How can a small protein cover a patch of aromatic side chains while also satisfying the polar groups among and around them? This site on a DUF6922 domain-containing protein from Bacteroidota poses that problem. Its helices present phenylalanine, tryptophan and tyrosine beside exposed backbone and several lysines, so a binder must fit the greasy surface and compensate any polar group it cuts off from water.

The target's sequence is: MKTNLKPNLRRTLFWDVDYDKIKWNKNYQFIIERVLERGTFDEWKEIKRYYGIEKIKEAALQARWLDQTTLSFCSAYFKTPVNQFRCYTLRLSNPAPWVF

The starting design, an 83-residue minibinder, is: PPKHSPEVRALIRRLVEVMRKNEEELGLFFGPDAFEPEFFEGFPLGELMNTVAFIIRYFETDDHKEFVRVLRQLLAQLRKEAQ

Here is the predicted structure of the unmutated complex.
């Protein structure tokens, strides 16, 4: 298999950036988040091949935003309580104005 | 009492039956627990709806038509019961 080739991901998945300038190795957080939120099984297989399952889990945990459907699935998939996901914690720690 | 109606539980068993027929391919994504009905039956209604909706989006290619069809039937039943 061509394991050193970039992930075969749709150009339409990255409508908001210049696809040809994506740094596939360095931009893994952004790329993995996009596939989790909007990808297909074929694209998941590509990021699993290129990045590995541990980096996918790391990116899911560190994402600042995942929609509720994606968060619920990732929690189940990685057997990880939702309170270990940064996006969940950020929603909870957006407090009201100071009341000291 | 069971978390889900007999109708939902029957659809979950049908879903897992279809998954087992495709276990080699689906095992590239799902862990072994997902090939038992207890995996899906263990979710509360809202989380099950979220999980099923996610899987439908990921697998709605032509290669997985039977799997997606049963998932859509399950999602429709879950939505009916959530009303």
């Amino acid at each position: 298999m061509k394991t050193n080739l970039k992930p075969n991901l749709r150009r339409t998945l990255f409508w908001d950036v210049d696809y040809d300038k994506i740094k596939w190795n360095k931009n893994y957080q952004f790329i993995i988040e996009r596939v989790l939120e909007r990808g297909t099984f074929d694209e998941w297989k590509e990021i699993k091949r290129y990045y590995g399952i541990e980096k996918i889990k790391e990116a899911a945990l560190q994402a600042r935003w995942l929609d509720q459907t994606t968060l619920s699935f990732c929690s189940a998939y990685f057997k990880t309580p939702v309170n270990q996901f940064r996006c969940y914690t950020l929603r909870l720690s957006n407090p009201a104005p100071w009341v000291f | 009492p069971p978390k889900h109606s007999p109708e939902v539980r029957a659809l979950i068993r049908r879903l897992v039956e279809v998954m087992r027929k495709n276990e080699e391919e689906l095992g590239l994504f799902f862990g072994p627990d997902a090939f038992e009905p207890e995996f899906f039956e263990g979710f509360p209604l809202g989380e099950l709806m979220n999980t099923v909706a996610f899987i439908i989006r990921y697998f709605e290619t032509d290669d997985h038509k039977e799997f997606v069809r049963v998932l859509r039937q399950l999602l429709a039943q879950l939505r009916k019961e959530a009303q």

All structures here are computed, and every verdict on binding comes from a predicted interface rather than a measurement. Each round makes one change to the best design so far.

What does Tyr58Val do in the binder's third helix? The tyrosine lies against the target's Gly39, Thr40 and Trp44, hydrogen-bonds to the backbone of Val35, and shares a backbone-to-backbone hydrogen bond with Phe41.

Predicted binding is improved, and the change is kept. Valine gives up the bond to Val35 but retains the backbone link and rests against Phe41, while binder Leu28 gains contact with target Lys45. A compact nonpolar side chain probably fits this spot more easily than a long phenol.

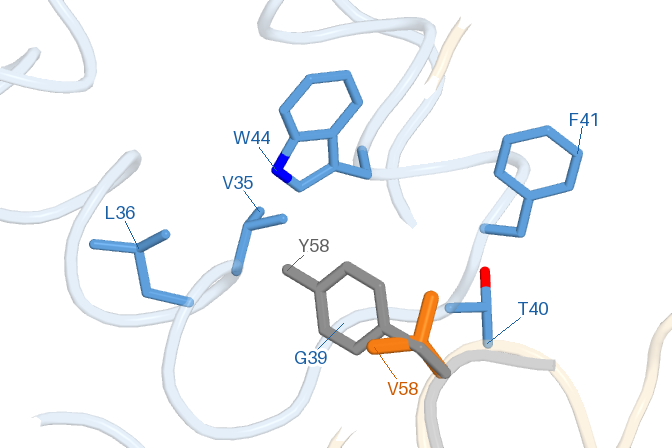
Tyr58Val, with the old side chain in gray, the new one in orange, and target residues including Val35, Phe41 and Trp44 in blue. In every panel, a dashed line is a polar contact in that particular model; the text goes by what most predictions agree on, which may be fewer bonds.

How does the design respond to Phe54Tyr, one turn back along that helix? The phenylalanine sits against the target's Thr69, Thr70 and Phe73.

The variant is a better predicted binder and is carried forward. The ring keeps its neighbors, adds target Leu36, and now hydrogen-bonds to the Leu36 backbone and to Trp44. The hydroxyl likely satisfies polar groups that phenylalanine cannot. Binder Arg57 also shifts, leaving the target's Leu36, Arg38 and Gly39 for Asp67 and Thr70.

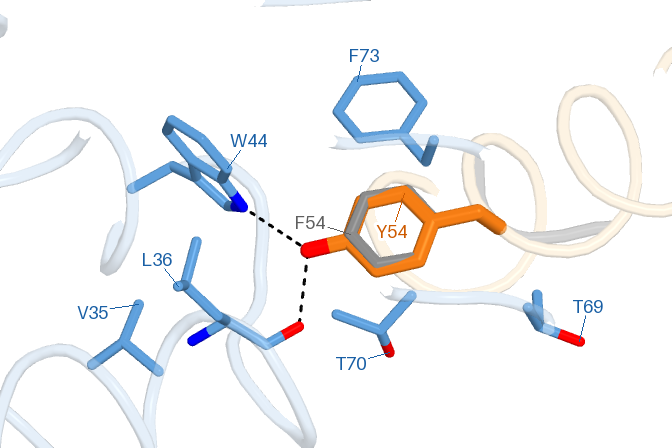
Phe54Tyr among target residues Leu36, Trp44, Thr69, Thr70 and Phe73.

What follows from Phe59Met, which puts a flexible chain in place of a third-helix ring resting on target Phe41?

Predicted binding is greatly reduced, so Phe59 stays. The variant cannot be placed reliably on the target, which leaves no new contacts to interpret. One plausible reading is that Phe41 needs a rigid partner of a particular shape, and greasiness alone is insufficient.

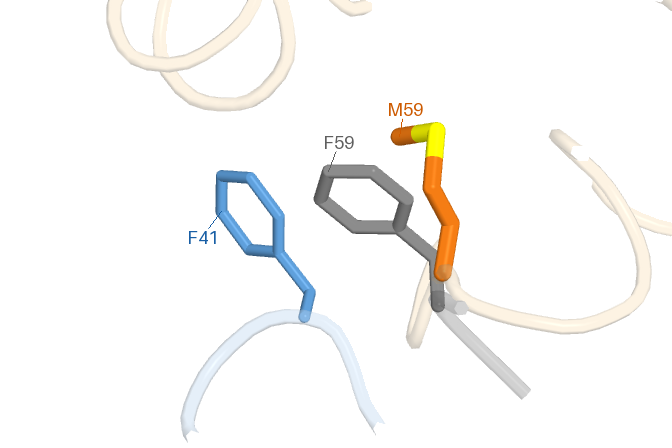
Phe59Met beside target Phe41.

In the binder's first helix, Leu28 touches target Lys45 and hydrogen-bonds through its own backbone to Lys48. What is the effect of Leu28Phe?

Predicted binding is essentially unchanged, and leucine is retained. The ring lies along both lysines and the backbone bond persists. Since that bond needs no particular side chain, either hydrophobic residue seems able to serve.

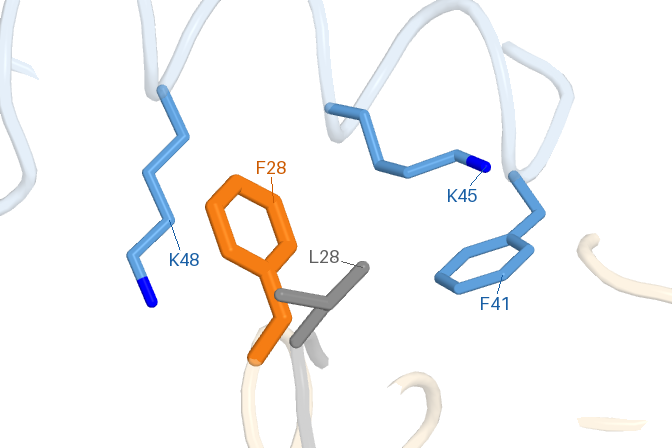
Leu28Phe with target Phe41, Lys45 and Lys48.

Asp33, in a binder loop, forms a salt bridge with target Lys79. How does Asp33Gln compare?

It is predicted to bind more weakly and is set aside. Glutamine still reaches the lysine, but through a hydrogen bond from a neutral amide. The loss of attraction between opposite charges is the likely cost.

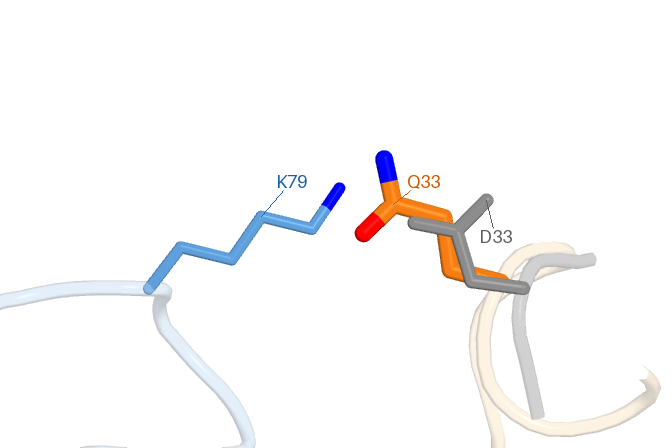
Asp33Gln next to target Lys79.

Nearby in the same loop, Gly31 has no lasting contact with the target. What happens with Gly31Gln?

This change improves predicted binding and joins the best design so far. The glutamine hydrogen-bonds to the backbone of target Tyr77 and to Lys79. Its length and its amide, which can both donate and accept hydrogen bonds, appear to engage polar groups beyond the reach of glycine.

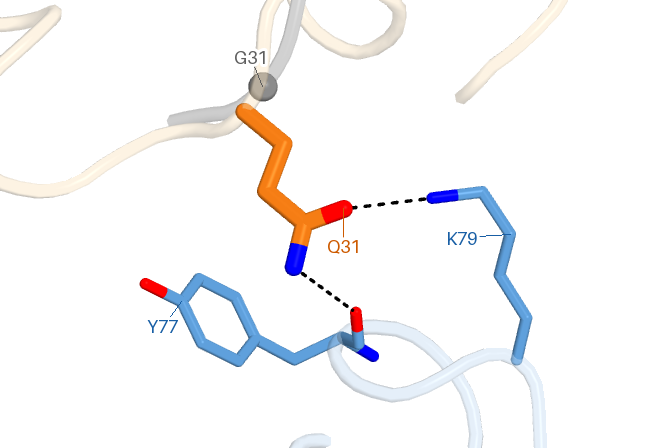
Gly31Gln with target Tyr77 and Lys79.

What comes of exchanging one positive residue for another with Arg57Lys? In the third helix, the arginine forms a salt bridge with target Asp67 and hydrogen-bonds to Thr70 and the Glu37 backbone.

The two designs are about equal as predicted binders, so arginine remains. Lysine only grazes Glu37, while binder Gln31 settles against target Tyr77. The arginine's polar links may be worth little overall, perhaps because water competes for the same partners.

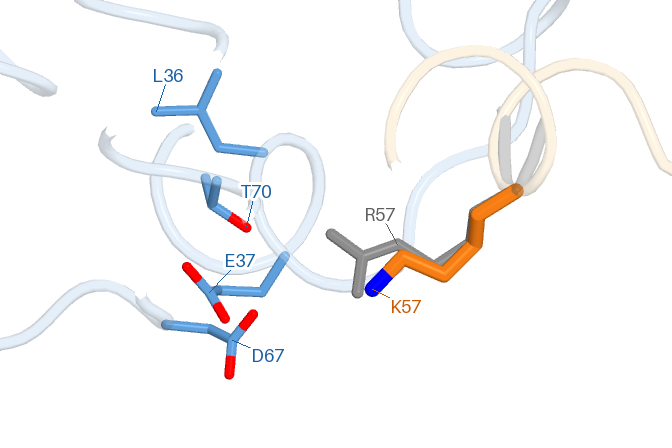
Arg57Lys with target Leu36, Glu37, Asp67 and Thr70.

Binder Val58 now nestles against the target's Phe41 and Trp44, with its backbone bonded to that of Phe41. How does Val58Asn fare?

It is a far poorer predicted binder and is dropped. Asparagine hydrogen-bonds to the backbone of target Gly39 but loses the valine's contacts, and binder Gln31 lets go of target Lys79. The new bond probably cannot repay the cost of putting a polar amide beside aromatic rings.

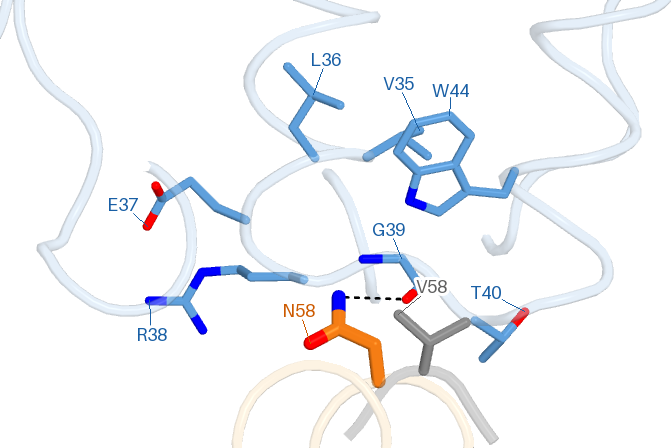
Val58Asn with the target stretch from Val35 to Thr40, and Trp44.

Thr51, in the binder's third helix, only brushes the target's Ser72, Phe73 and Ala76. What does Thr51Phe do?

Predicted binding stays about level, and threonine is kept. The new ring presses on Phe73 and Ala76, and binder Phe29 and Phe30 gain aromatic contacts. However, binder Ile55 loses target Phe73, Leu28 loses target Lys45, and Gln31 loses its bond to target Tyr77. The gains and losses plausibly cancel.

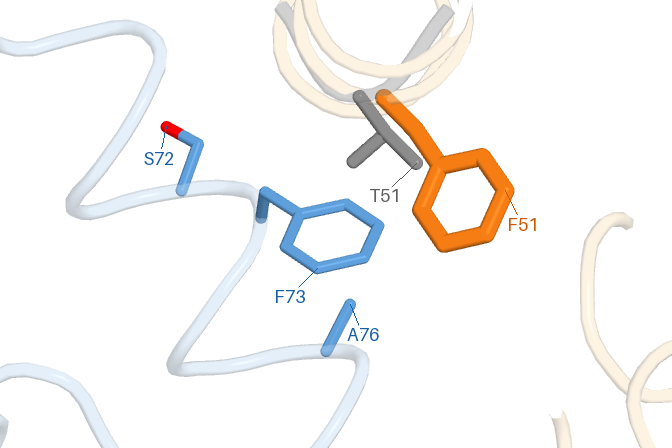
Thr51Phe facing target Ser72, Phe73 and Ala76.

What happens when Phe59Trp enlarges the binder ring that lies against target Phe41?

The variant is predicted to bind much more weakly, so phenylalanine stays. Tryptophan still meets Phe41, but contacts shift elsewhere: binder Phe29 and Phe30 gain aromatic partners, while Leu28 parts from target Lys45 and Gln31 from the backbone of target Tyr77. Similar shifts accompany Thr51Phe without harm, so they hardly explain the drop. Taken with methionine, the result suggests a position particular about both size and shape.

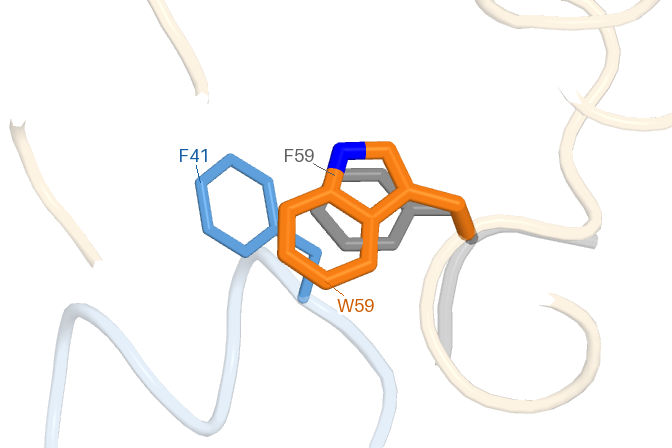
Phe59Trp beside target Phe41.

Val58Thr replaces a methyl group with a hydroxyl where the binder meets the target's Phe41 and Trp44. What is the result?

Predicted binding is sharply reduced, and valine is retained. Threonine keeps the backbone bond and touches target Thr40 and Phe41, but no longer Trp44; elsewhere, binder Phe39 reaches target Ala76. Because threonine and valine are so alike in shape, polarity is the likely cause, as with asparagine.

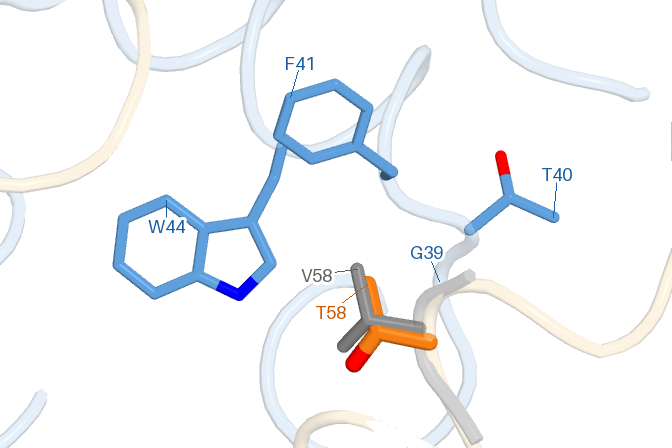
Val58Thr with target Gly39, Thr40, Phe41 and Trp44.

Phe43 extends from a binder loop to lie on target Ala76. How does Phe43Ile compare?

It is a far better predicted binder and becomes the best design so far. Isoleucine also lies on Ala76, now joined by binder Phe39. The backbone of binder Phe29 gains a hydrogen bond to target Lys48, and Gln31 trades its bond to target Lys79 for packing against Tyr77. The smaller side chain may let its neighbors seat more closely, although its own contact does not explain so large a gain.

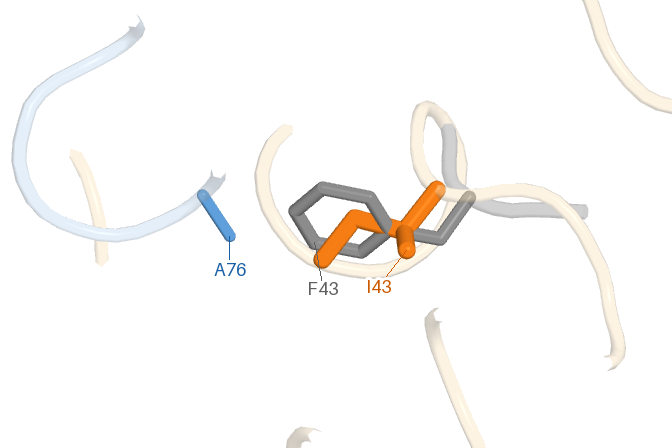
Phe43Ile next to target Ala76.

What does Gly46Leu do early in the binder's third helix, where the glycine makes no persistent contact with the target?

Predicted binding is effectively unchanged, and the change is not adopted. Leucine finds no regular partner either, so the added hydrophobic surface presumably lies outside the interface.

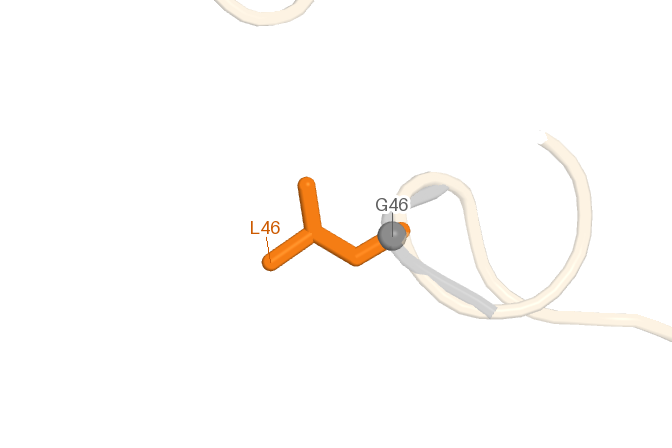
Gly46Leu, with no target residue near enough to be drawn.

Binder Tyr54 touches the target's Leu36, Thr69, Thr70 and Phe73, and hydrogen-bonds to Trp44 and the Leu36 backbone. What follows from Tyr54Asn?

The result is a much poorer predicted binder, and tyrosine stays. No trustworthy bound arrangement emerges for this variant. Asparagine can form hydrogen bonds, but it is probably too short to reach the same partners and cannot fill the space that either aromatic ring occupies.

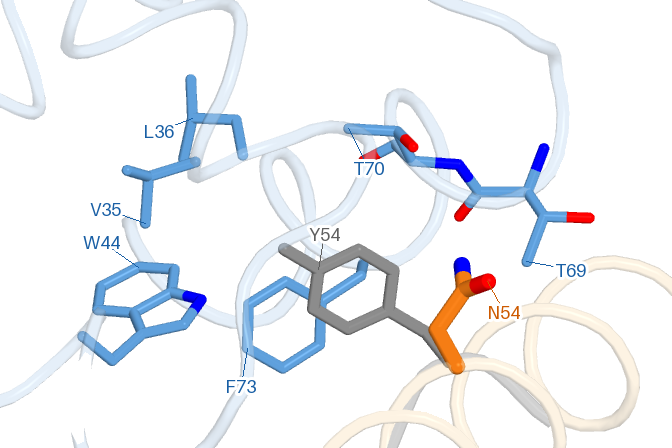
Tyr54Asn, laid onto the earlier design's pose, with target residues including Leu36, Trp44 and Phe73.

Glu25, in the binder's first helix, at this stage makes only glancing contact with target Phe41. What is the effect of Glu25Met?

The variant is predicted to bind about as tightly as before, so glutamate remains. Methionine does settle against Phe41, but several binder side chains already cover that ring, and another may have little left to bury.

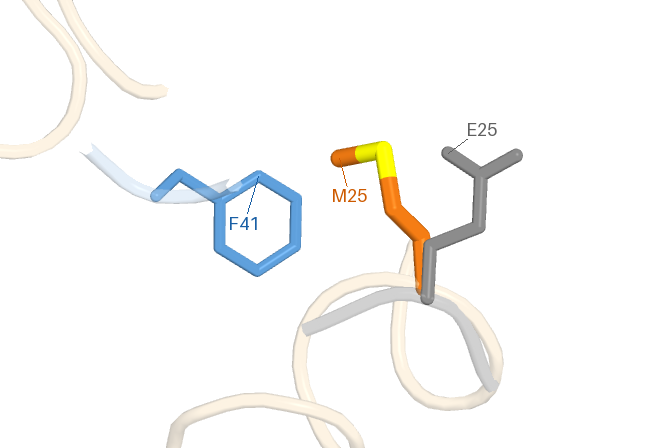
Glu25Met beside target Phe41.

How does the design respond to Asn50Gly? This third-helix asparagine leans on the target's Thr69 and Ser72 and hydrogen-bonds to the serine.

Predicted binding is about the same, and asparagine is kept. Glycine scarcely reaches either residue, but binder Thr51 now bonds to the Ser72 backbone and meets target Phe73. The neighbor may be making up for what is lost.

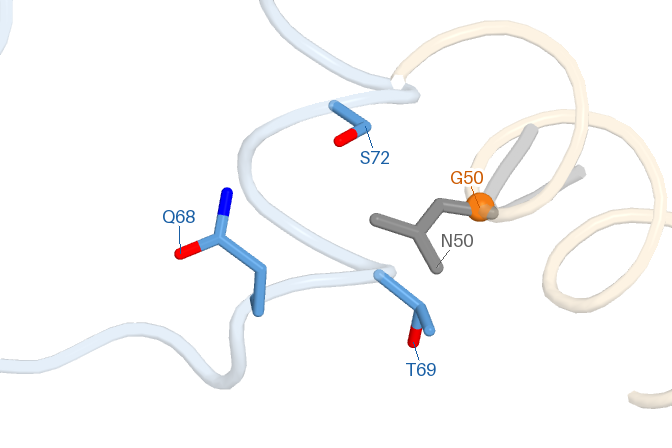
Asn50Gly with target Gln68, Thr69 and Ser72.

Asp62, in the loop after the binder's third helix, rests against target Phe41. What comes of Asp62Ser?

It leaves predicted binding much as it was and is not carried forward. Serine only skims the ring, which suggests that neither the aspartate's contact nor its charge contributes much on balance.

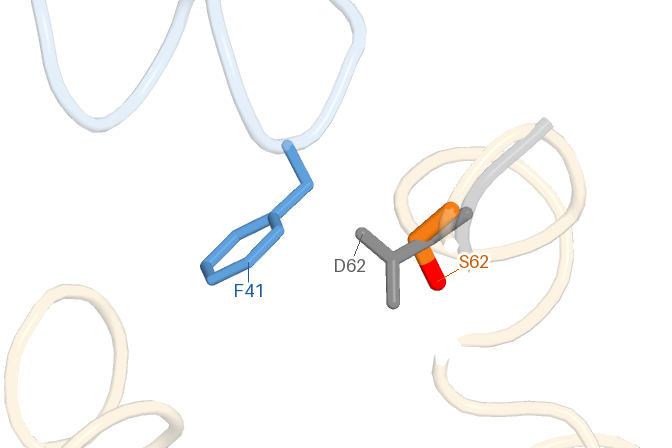
Asp62Ser beside target Phe41.

Phe39, in the binder's second helix, lies against target Ala76. What does Phe39Gly do?

Predicted binding is greatly reduced, and phenylalanine stays. Glycine holds no stable contact with the target, binder Phe29 loses its bond to target Lys48, and binder Arg57 loses its hold on target Arg38. Such scattered losses suggest that the ring supports the binder's shape as well as covering Ala76; glycine may also loosen the helix.

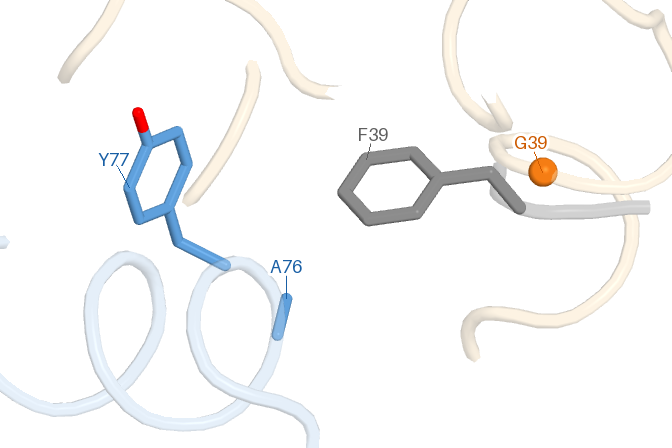
Phe39Gly with target Ala76 and Tyr77.

The best design of the series combines Gly31Gln, Phe43Ile, Phe54Tyr and Tyr58Val. It is predicted to bind far more tightly than the start, and its interface is modelled with confidence.

Its sequence is: PPKHSPEVRALIRRLVEVMRKNEEELGLFFQPDAFEPEFFEGIPLGELMNTVAYIIRVFETDDHKEFVRVLRQLLAQLRKEAQ

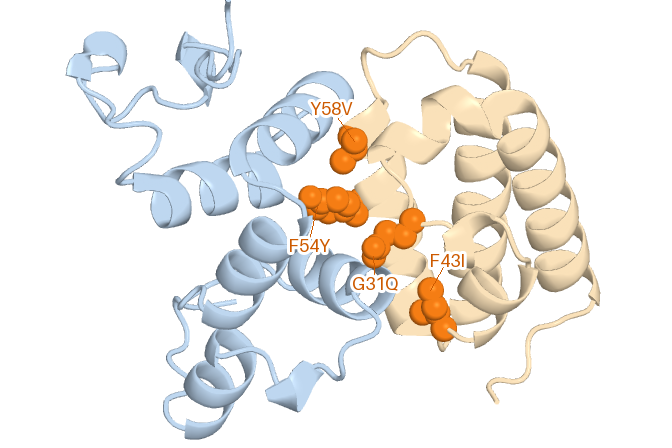
The whole final complex, with the target in pale blue, the binder in pale orange, and the side chains that differ from the start as orange spheres.

What, then, does this target want from a binder? The predictions favor a closely fitted hydrophobic face over the target's Phe41, Trp44 and Phe73, supplied largely by the binder's third helix. They favor tyrosine at binder position 54, where the ring packs and the hydroxyl can reach target Trp44 and the Leu36 backbone, a compact nonpolar valine at 58, and phenylalanine at 59. Binder Leu28, Phe29 and Ile55 complete this face, although the last two are never varied. Over target Ala76, the preferred pair is isoleucine at 43 and phenylalanine at 39.

At the rim, the predictions favor a negative charge at binder position 33 opposite target Lys79, and a glutamine at 31 that can reach the backbone of target Tyr77. Binder positions 25, 28, 46, 50, 51, 57 and 62 each tolerate the one alternative tried, and extra contact there brings no clear predicted gain. The things to avoid are a small polar residue at 58, a short one at 54, a flexible chain or larger ring at 59, neutralizing the charge at 33, and stripping the side chain from 39.